The target is a clan AA aspartic protease from Pseudomonadota. The site considered here spans short stretches of strand, a loop and a helix, and mixes hydrophobic side chains with polar and charged ones.

Target sequence: MGFVHALIKLSNDLRPDLDPVEVDALVDTGAINLCITEAVRDQLGLKTRRRRVVEMADGRTEEVDVVAPVTVRFENRETTTTAFVLGNEVLLGAIARQDMDVLVDPRNERLILPPDRPNFAFAKIKRYA

The starting design, a 64-residue minibinder: MEEEIIEVESHEEVRRVYREVKAEAKRRGLTEQTNRIKGNDIIASFSRPGSKEVVRRVTFRFKN

Predicted structure:
């Protein structure tokens, strides 16, 4: 089975003195939130805003730091979000992918821009029924 | 291609040494690519202007 990775840039707009970093993020993990490593947190000068208990894929729980703001950039797309400090790989979660209007192409094992709107992101506003 | 691995103990040390690495690269007329983080390695790559071919790479590796 192949894994989908995407090259993304991460930055902290509150620390413009710190350079952005580039990571090869794992995409198709089922993660909802952006997850970053301690190395990324430290390089971007991110401070913990709160701690949160999260449930891992295997059902275990962990208490993790939540940091913000993290700006994520993929090609011409960008979003600013919170991240969990968790694990040894960066996980590009569903929230960031939706905000950036990007698609997982599992056939070619890559993240892509929607072919019908490659130059800008669309957002759909869901109303409760 | 010039490669160097520098073992470091803290992110303060990375920032200090990285400033020196950038200054040296600038004196050589090299341009910097965006730093990449892989695991706990921080990778600085430098190329000639107008080229993506890396001619110098410095990896900061945390001691364990």
């Amino acid at each position: 089975m192949g894994f989908v990775h995407a090259l993304i840039k991460l930055s902290n707009d509150l620390r413009p003195d710190l350079d952005p970093v580039e990571v090869d993020a794992l995409v198709d993990t089922g993660a909802i939130n952006l997850c970053i490593t301690e190395a990324v947190r430290d390089q971007l000068g991110l401070k913990t805003r709160r701690r949160r208990v999260v449930e891992m894929a295997d059902g275990r729980t962990e208490e993790v730091d939540v940091v913000a703001p993290v700006t994520v950039r993929f090609e011409n797309r960008e979003t600013t979000t919170t991240a969990f400090v968790l694990g040894n790989e960066v996980l590009l979660g569903a929230i960031a992918r939706q905000d950036m209007d990007v698609l997982v192409d599992p056939r070619n094992e890559r993240l892509i821009l929607p072919p019908d709107r490659p130059n800008f992101a669309f957002a759909k506003i869901k109303r409760y029924a | 291609m010039e490669e160097e691995i520098i073992e470091v103990e803290s992110h303060e040390e990375v920032r200090r040494v990285y400033r020196e690495v950038k200054a040296e690269a600038k004196r050589r007329g090299l341009t910097e690519q965006t730093n990449r983080i892989k695991g706990n390695d921080i990778i600085a790559s430098f190329s000639r202007p107008g080229s993506k071919e890396v001619v110098r790479r410095v990896t900061f590796r945390f001691k364990n």

At the outset, the binder's first helix faces the target's helix and loop: H11 rests against target A39, D42 and Q43, R15 hydrogen bonds to the backbone of target D42, and Y18 and K22 meet target D19. Binder residues 34 to 37, where a loop leads into the second strand, run alongside target V21 and E22. Binder I42, in the third strand, touches target Q43.

Nothing here is measured: the structures are predicted, and each effect rests on a computed score for the modelled interface. Every substitution is made in the binder, on the best design so far.

## Round 1: N35P

What happens when N35P puts a proline in the binder's loop? The design is far superior by the score, and the substitution is carried forward.

Position 35 keeps its backbone hydrogen bond with target E22 and now also packs against target D19, while binder Y18 loses its hydrogen bond to D19. The added packing may help, and proline may also steady the loop on its way into the strand.

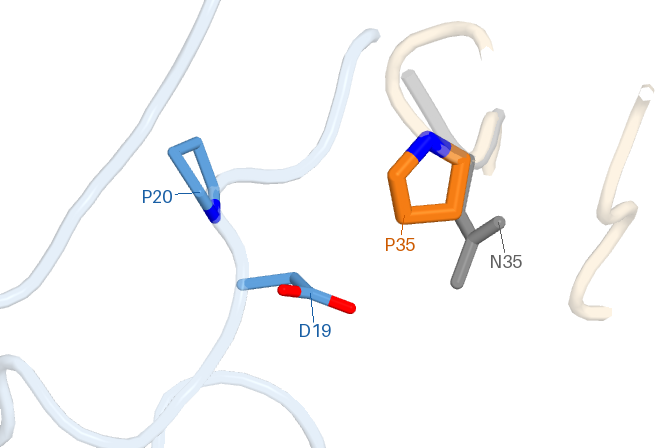
N35P near target D19 and P20, with the old side chain in gray, the new one in orange and target residues in blue. The close-ups each come from a single predicted structure, whose polar contacts are dashed; the description keeps to bonds found in a majority of the models.

## Round 2: Y18I and P35L

How does the design fare with Y18I in the first helix and P35L in the loop? The pair is predicted to be beneficial, and both are kept.

Like the tyrosine, I18 only grazes target D19. L35 retains the proline's packing on D19 and backbone bond with target E22, so the ring is not essential. Elsewhere, binder R15 is no longer close to the target's own R15, and binder T34 loses contact with target P20. Less repulsion between the arginines could help, but neither substitution can be credited alone.

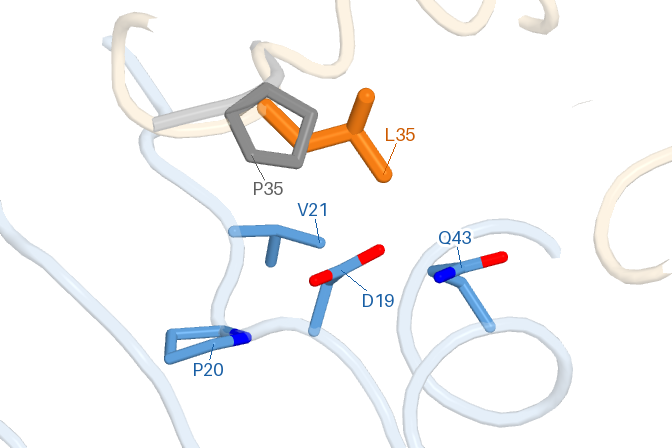
P35L with target D19, P20, V21 and Q43.

## Round 3: R36K and I37N

What follows from R36K and I37N, neighbors in the second strand? The result is far inferior by the score, and both are dropped.

The binder can no longer be placed with confidence, so there are no new contacts to read. R36 had only brushed target L7, E22 and D24, whereas I37 sat against target V21, A39, V40 and Q43 and shared a backbone bond with E22. Putting a polar amide on that largely hydrophobic patch is the likelier cause, though the two changes are not separated.

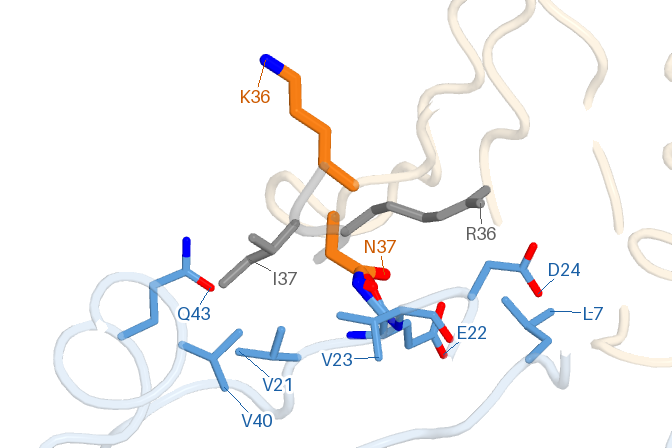
I37N and R36K with target L7, V21, E22, V23, D24, V40 and Q43.

## Round 4: R15Y

What does R15Y do in the first helix? It is predicted to be deleterious, so arginine stays.

Both side chains lie against target L18. Arginine hydrogen bonds to the backbone of target D42, and tyrosine to that of Q43. These residues end a helix, where free carbonyls often welcome a positive group, so a neutral hydroxyl may be a poorer partner.

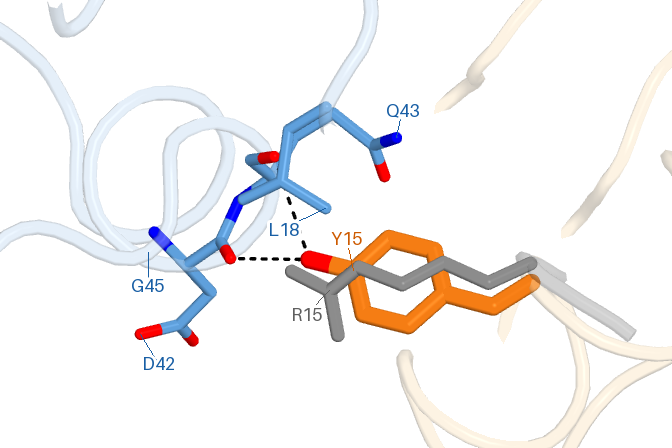
R15Y with target L18, D42, Q43 and G45.

## Round 5: V14T and I37L

What comes of pairing V14T in the first helix with I37L in the second strand? The design is inferior by a wide margin in the score, and neither is retained.

V14 only skimmed target Q43, and T14 has no stable contact. L37 keeps the backbone bond with target E22 and the packing on A39 and V40, but loses V21 and Q43. Binder T34 also leaves V21, while binder E32 is no longer near the like-charged target D19. Leucine branches farther from the backbone than isoleucine and may fit the patch less well, although V14T could share the blame.

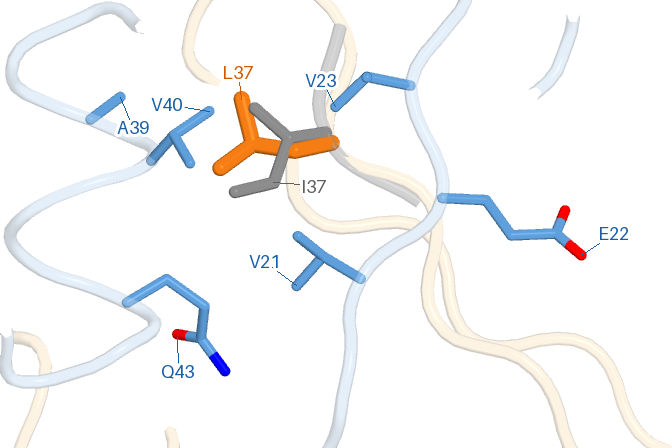
I37L with target V21, E22, V23, A39, V40 and Q43.

## Round 6: R15K

How does R15K, which swaps one basic side chain for another, turn out? It is inferior by the score and is discarded.

Lysine loses both the packing on target L18 and the bond to the backbone of D42, and it ends up near the target's positively charged R15. Charge alone is evidently insufficient; arginine's broad, flat tip may be better at packing and donating hydrogen bonds together.

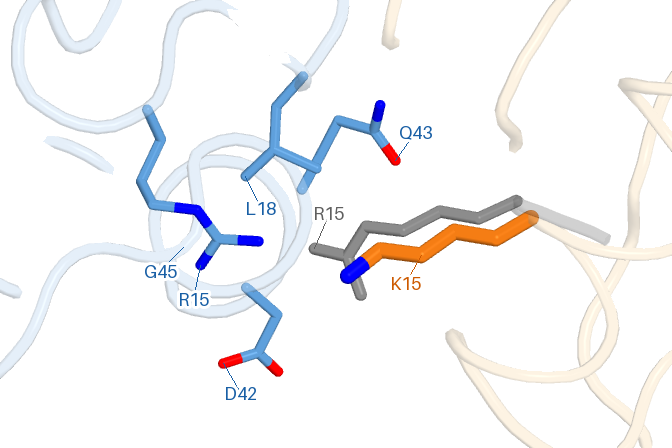
Binder R15K with target R15, L18, D42, Q43 and G45.

## Round 7: R15N and I42V

What is the effect of R15N in the first helix with I42V in the third strand? Together they are predicted to be beneficial, giving a new best design so far.

N15 still lies against target L18 and hydrogen bonds to Q43 in place of the D42 backbone. V42 packs on target Q43, which the isoleucine had only grazed. Binder H11 gains contact with target A39, binder L35 replaces T34 against target V21, and binder E32 is no longer close to target D19. The smaller side chains may let the surfaces settle closer, but their separate shares are unknown.

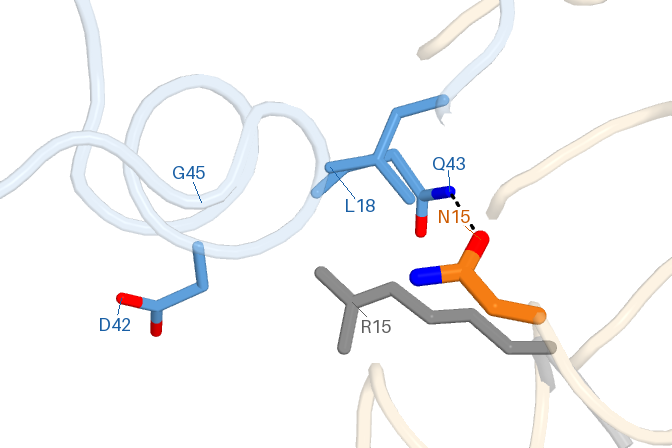
R15N with target L18, D42, Q43 and G45.

## Round 8: I37F

What happens when I37F brings an aromatic ring to the second strand? It is predicted to be strongly deleterious, and isoleucine remains.

F37 keeps all of the isoleucine's contacts and adds target V23, while binder V42 loses its packing on target Q43. These contacts hardly explain so large a drop. The ring may be too bulky to sit here without disturbing its neighbors.

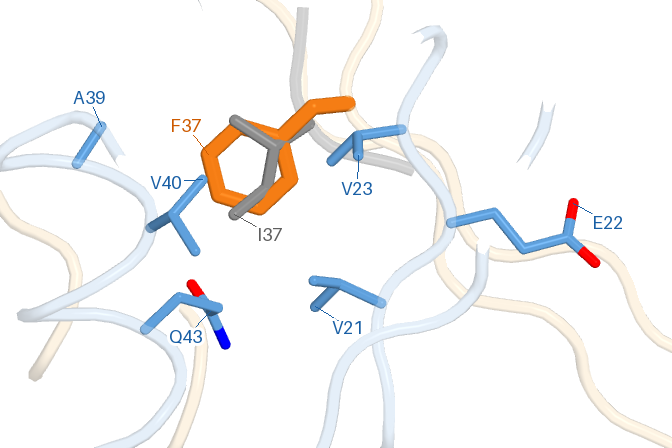
I37F with target V21, E22, V23, A39, V40 and Q43.

## Round 9: K22G and L35F

Where do K22G in the first helix and L35F in the loop leave the design? It is far inferior by the score, so both are set aside.

Glycine removes the salt bridge from binder K22 to target D19 and may also loosen the helix. F35 keeps the backbone bond with target E22 but packs on D19 instead of V21. Binder N15 loses target L18, while binder R36 gains a salt bridge with E22. Either substitution could be responsible.

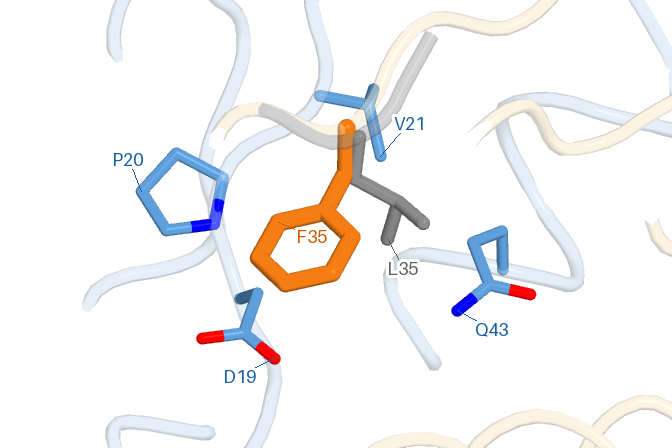
L35F with target D19, P20, V21 and Q43.

## Round 10: N15R and I18A

What do N15R and I18A, both in the first helix, do together? The design is superior by the score and becomes the best design so far.

The restored arginine packs on target L18 and now hydrogen bonds to the backbones of both D42 and Q43. I18 had only skimmed target D19, and A18 makes no lasting contact. Binder T34 gains packing on target K9 and V21, while binder L35 loses its packing on V21 and R36 its packing on E22. The two backbone bonds may help, as may alanine's small size and preference for helices; this round cannot distinguish them.

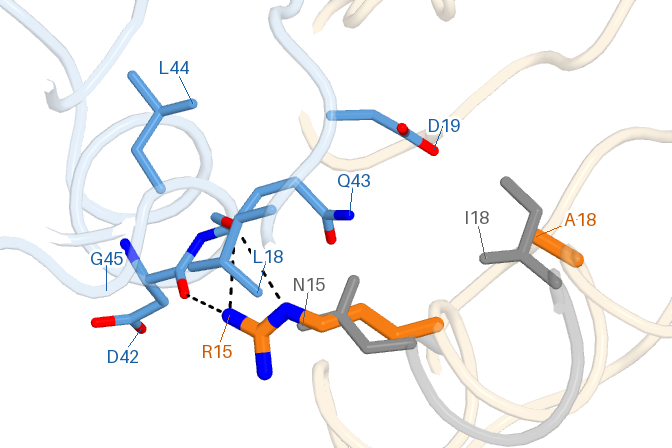
N15R and I18A with target L18, D19, D42, Q43, L44 and G45.

## Round 11: R15Q and L35E

How does the design respond to R15Q in the first helix and L35E in the loop? The combination is predicted to be highly deleterious and is not kept.

No reliable binding arrangement emerges. Glutamine may fail to replace arginine's bonds to the backbone of target D42 and Q43, and glutamate puts a negative charge near target D19 and E22. Both explanations remain inferences.

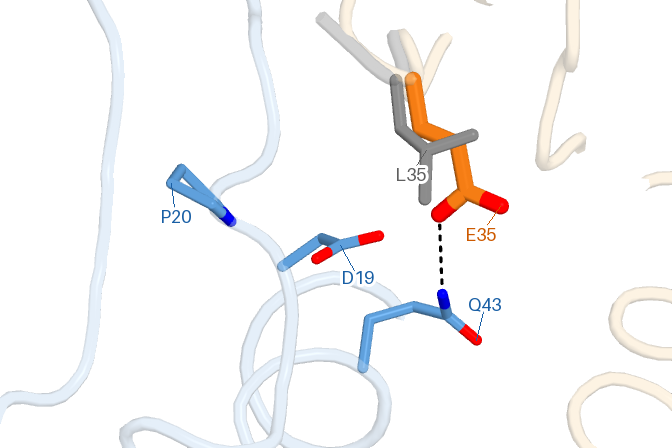
L35E with target D19, P20 and Q43.

## Round 12: R15G

What results when R15G removes this helix position's side chain? The score rates the design far inferior, and arginine is retained.

G15 has no consistent contact with the target, so the packing on target L18 and the bonds to D42 and Q43 all disappear. This suggests that the side chain matters, though glycine may also weaken the helix itself.

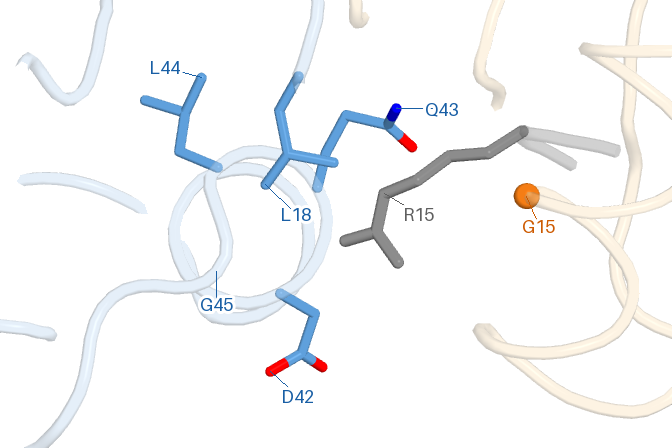
R15G with target L18, D42, Q43, L44 and G45.

## Round 13: H11Q and R15I

What about H11Q and R15I, one turn apart in the first helix? They are predicted to be strongly deleterious, and both are dropped.

H11 packed against target A39, D42 and Q43 and hydrogen bonded to Q43; glutamine keeps only the packing on D42 and Q43. I15 just brushes target L18, and its side chain cannot donate hydrogen bonds. The helix appears to lose its polar hold at two points, so neither change can be singled out.

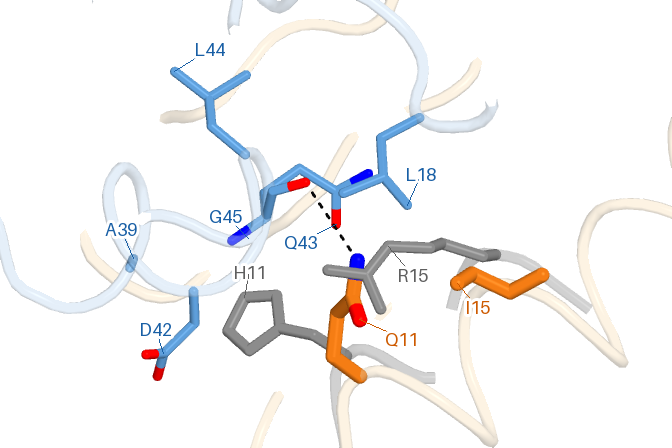
H11Q and R15I with target L18, A39, D42, Q43, L44 and G45.

## Round 14: R15M and R36Q

How do R15M in the first helix and R36Q in the second strand perform? By the score, the pair is far inferior, and both arginines stay.

Methionine is long, but it only grazes target L18 and Q43 and makes neither of arginine's backbone bonds. Q36 reduces the salt bridge with target E22 to a hydrogen bond. Binder H11 gains a bond to the backbone of target D42 but loses A39. Weaker polar contacts at either substituted position could account for the drop.

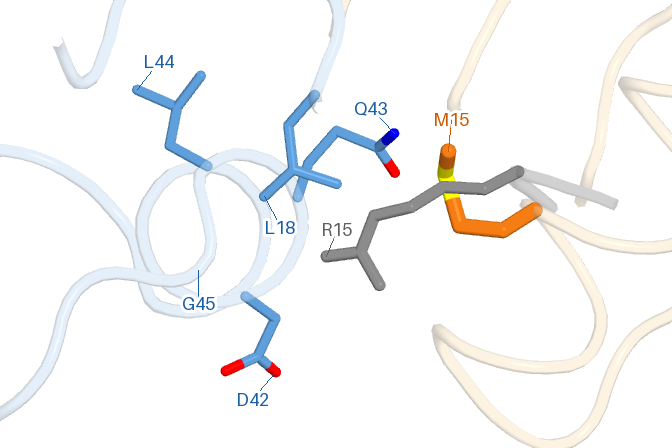
R15M with target L18, D42, Q43, L44 and G45.

## Round 15: L35V

What does L35V, a shorter hydrophobic residue in the loop, bring? It is predicted to be strongly deleterious, so leucine stays.

Both residues make the same backbone bond with target E22, and the contacts do not explain the result. Valine branches right beside the backbone and may favor a different loop shape from those that proline and leucine allow.

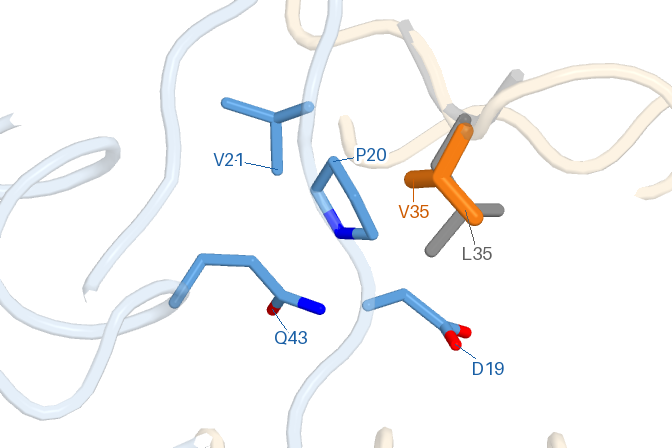
L35V with target D19, P20, V21 and Q43.

## Round 16: I37Y

What is the outcome of I37Y in the second strand? The design is far inferior by the score, and the substitution is discarded.

Isoleucine packed on target V21, A39, V40 and Q43 beside its backbone bond with E22; with tyrosine, the binder's position becomes uncertain. Together with I37F, this suggests that the patch does not readily accommodate an aromatic ring.

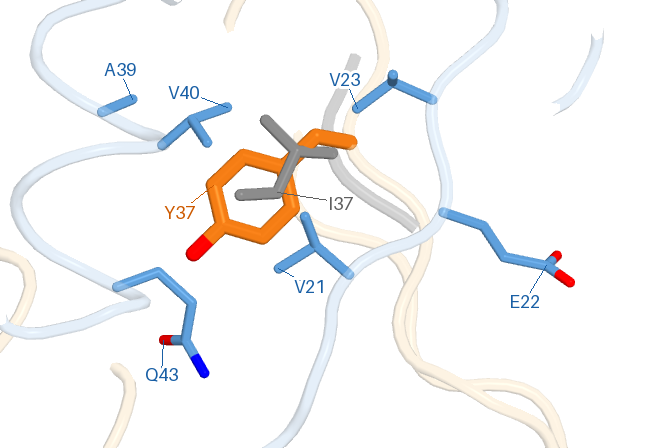
I37Y with target V21, E22, V23, A39, V40 and Q43.

## What this target wants from a binder

The best design overall comes from round 10. It differs from the start by Y18A, N35L and I42V, is far superior by the score, and has a confidently predicted interface.

Final sequence: MEEEIIEVESHEEVRRVAREVKAEAKRRGLTEQTLRIKGNDVIASFSRPGSKEVVRRVTFRFKN

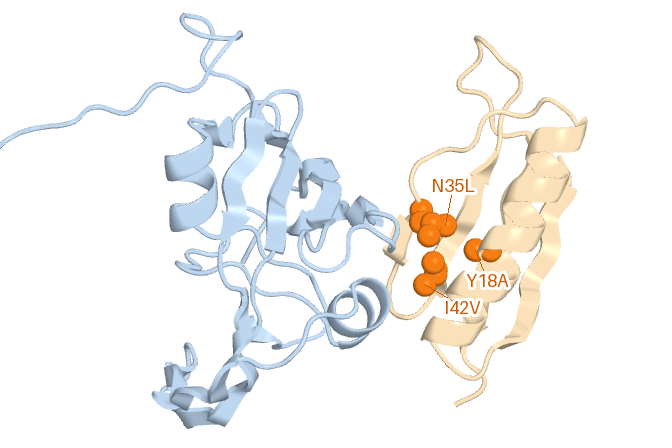
The final complex, with the target in pale blue, the binder in pale orange and side chains that differ from the start as orange spheres.

The predictions favor a binder that pairs its backbone with target E22 through positions 35 and 37 and sets an isoleucine at 37 against target V21, A39, V40 and Q43. Aromatic residues are strongly disfavored there, and leucine and asparagine fare poorly in paired substitutions. At binder position 35, proline or leucine is favored and valine is best avoided; phenylalanine and glutamate appear only in unfavorable pairs.

On the helix, the predictions favor arginine at binder position 15, packing on target L18 and bonding to the backbone of D42 and Q43. Asparagine also serves when accompanied by I42V. Tyrosine, lysine and especially glycine are disfavored, as are the pairs containing glutamine, isoleucine or methionine here. Binder position 18 can be as small as alanine.

The remaining contacts are modelled but never tested singly: binder H11 against the target helix, T34 against target K9, V21 and E22, V42 against target Q43, and salt bridges from binder K22 to target D19 and from binder R36 to target E22. Overall, the predictions favor a closely fitting aliphatic side chain on the hydrophobic patch, hydrogen bond donors at the end of the target helix, and positive partners for the two acidic residues nearby.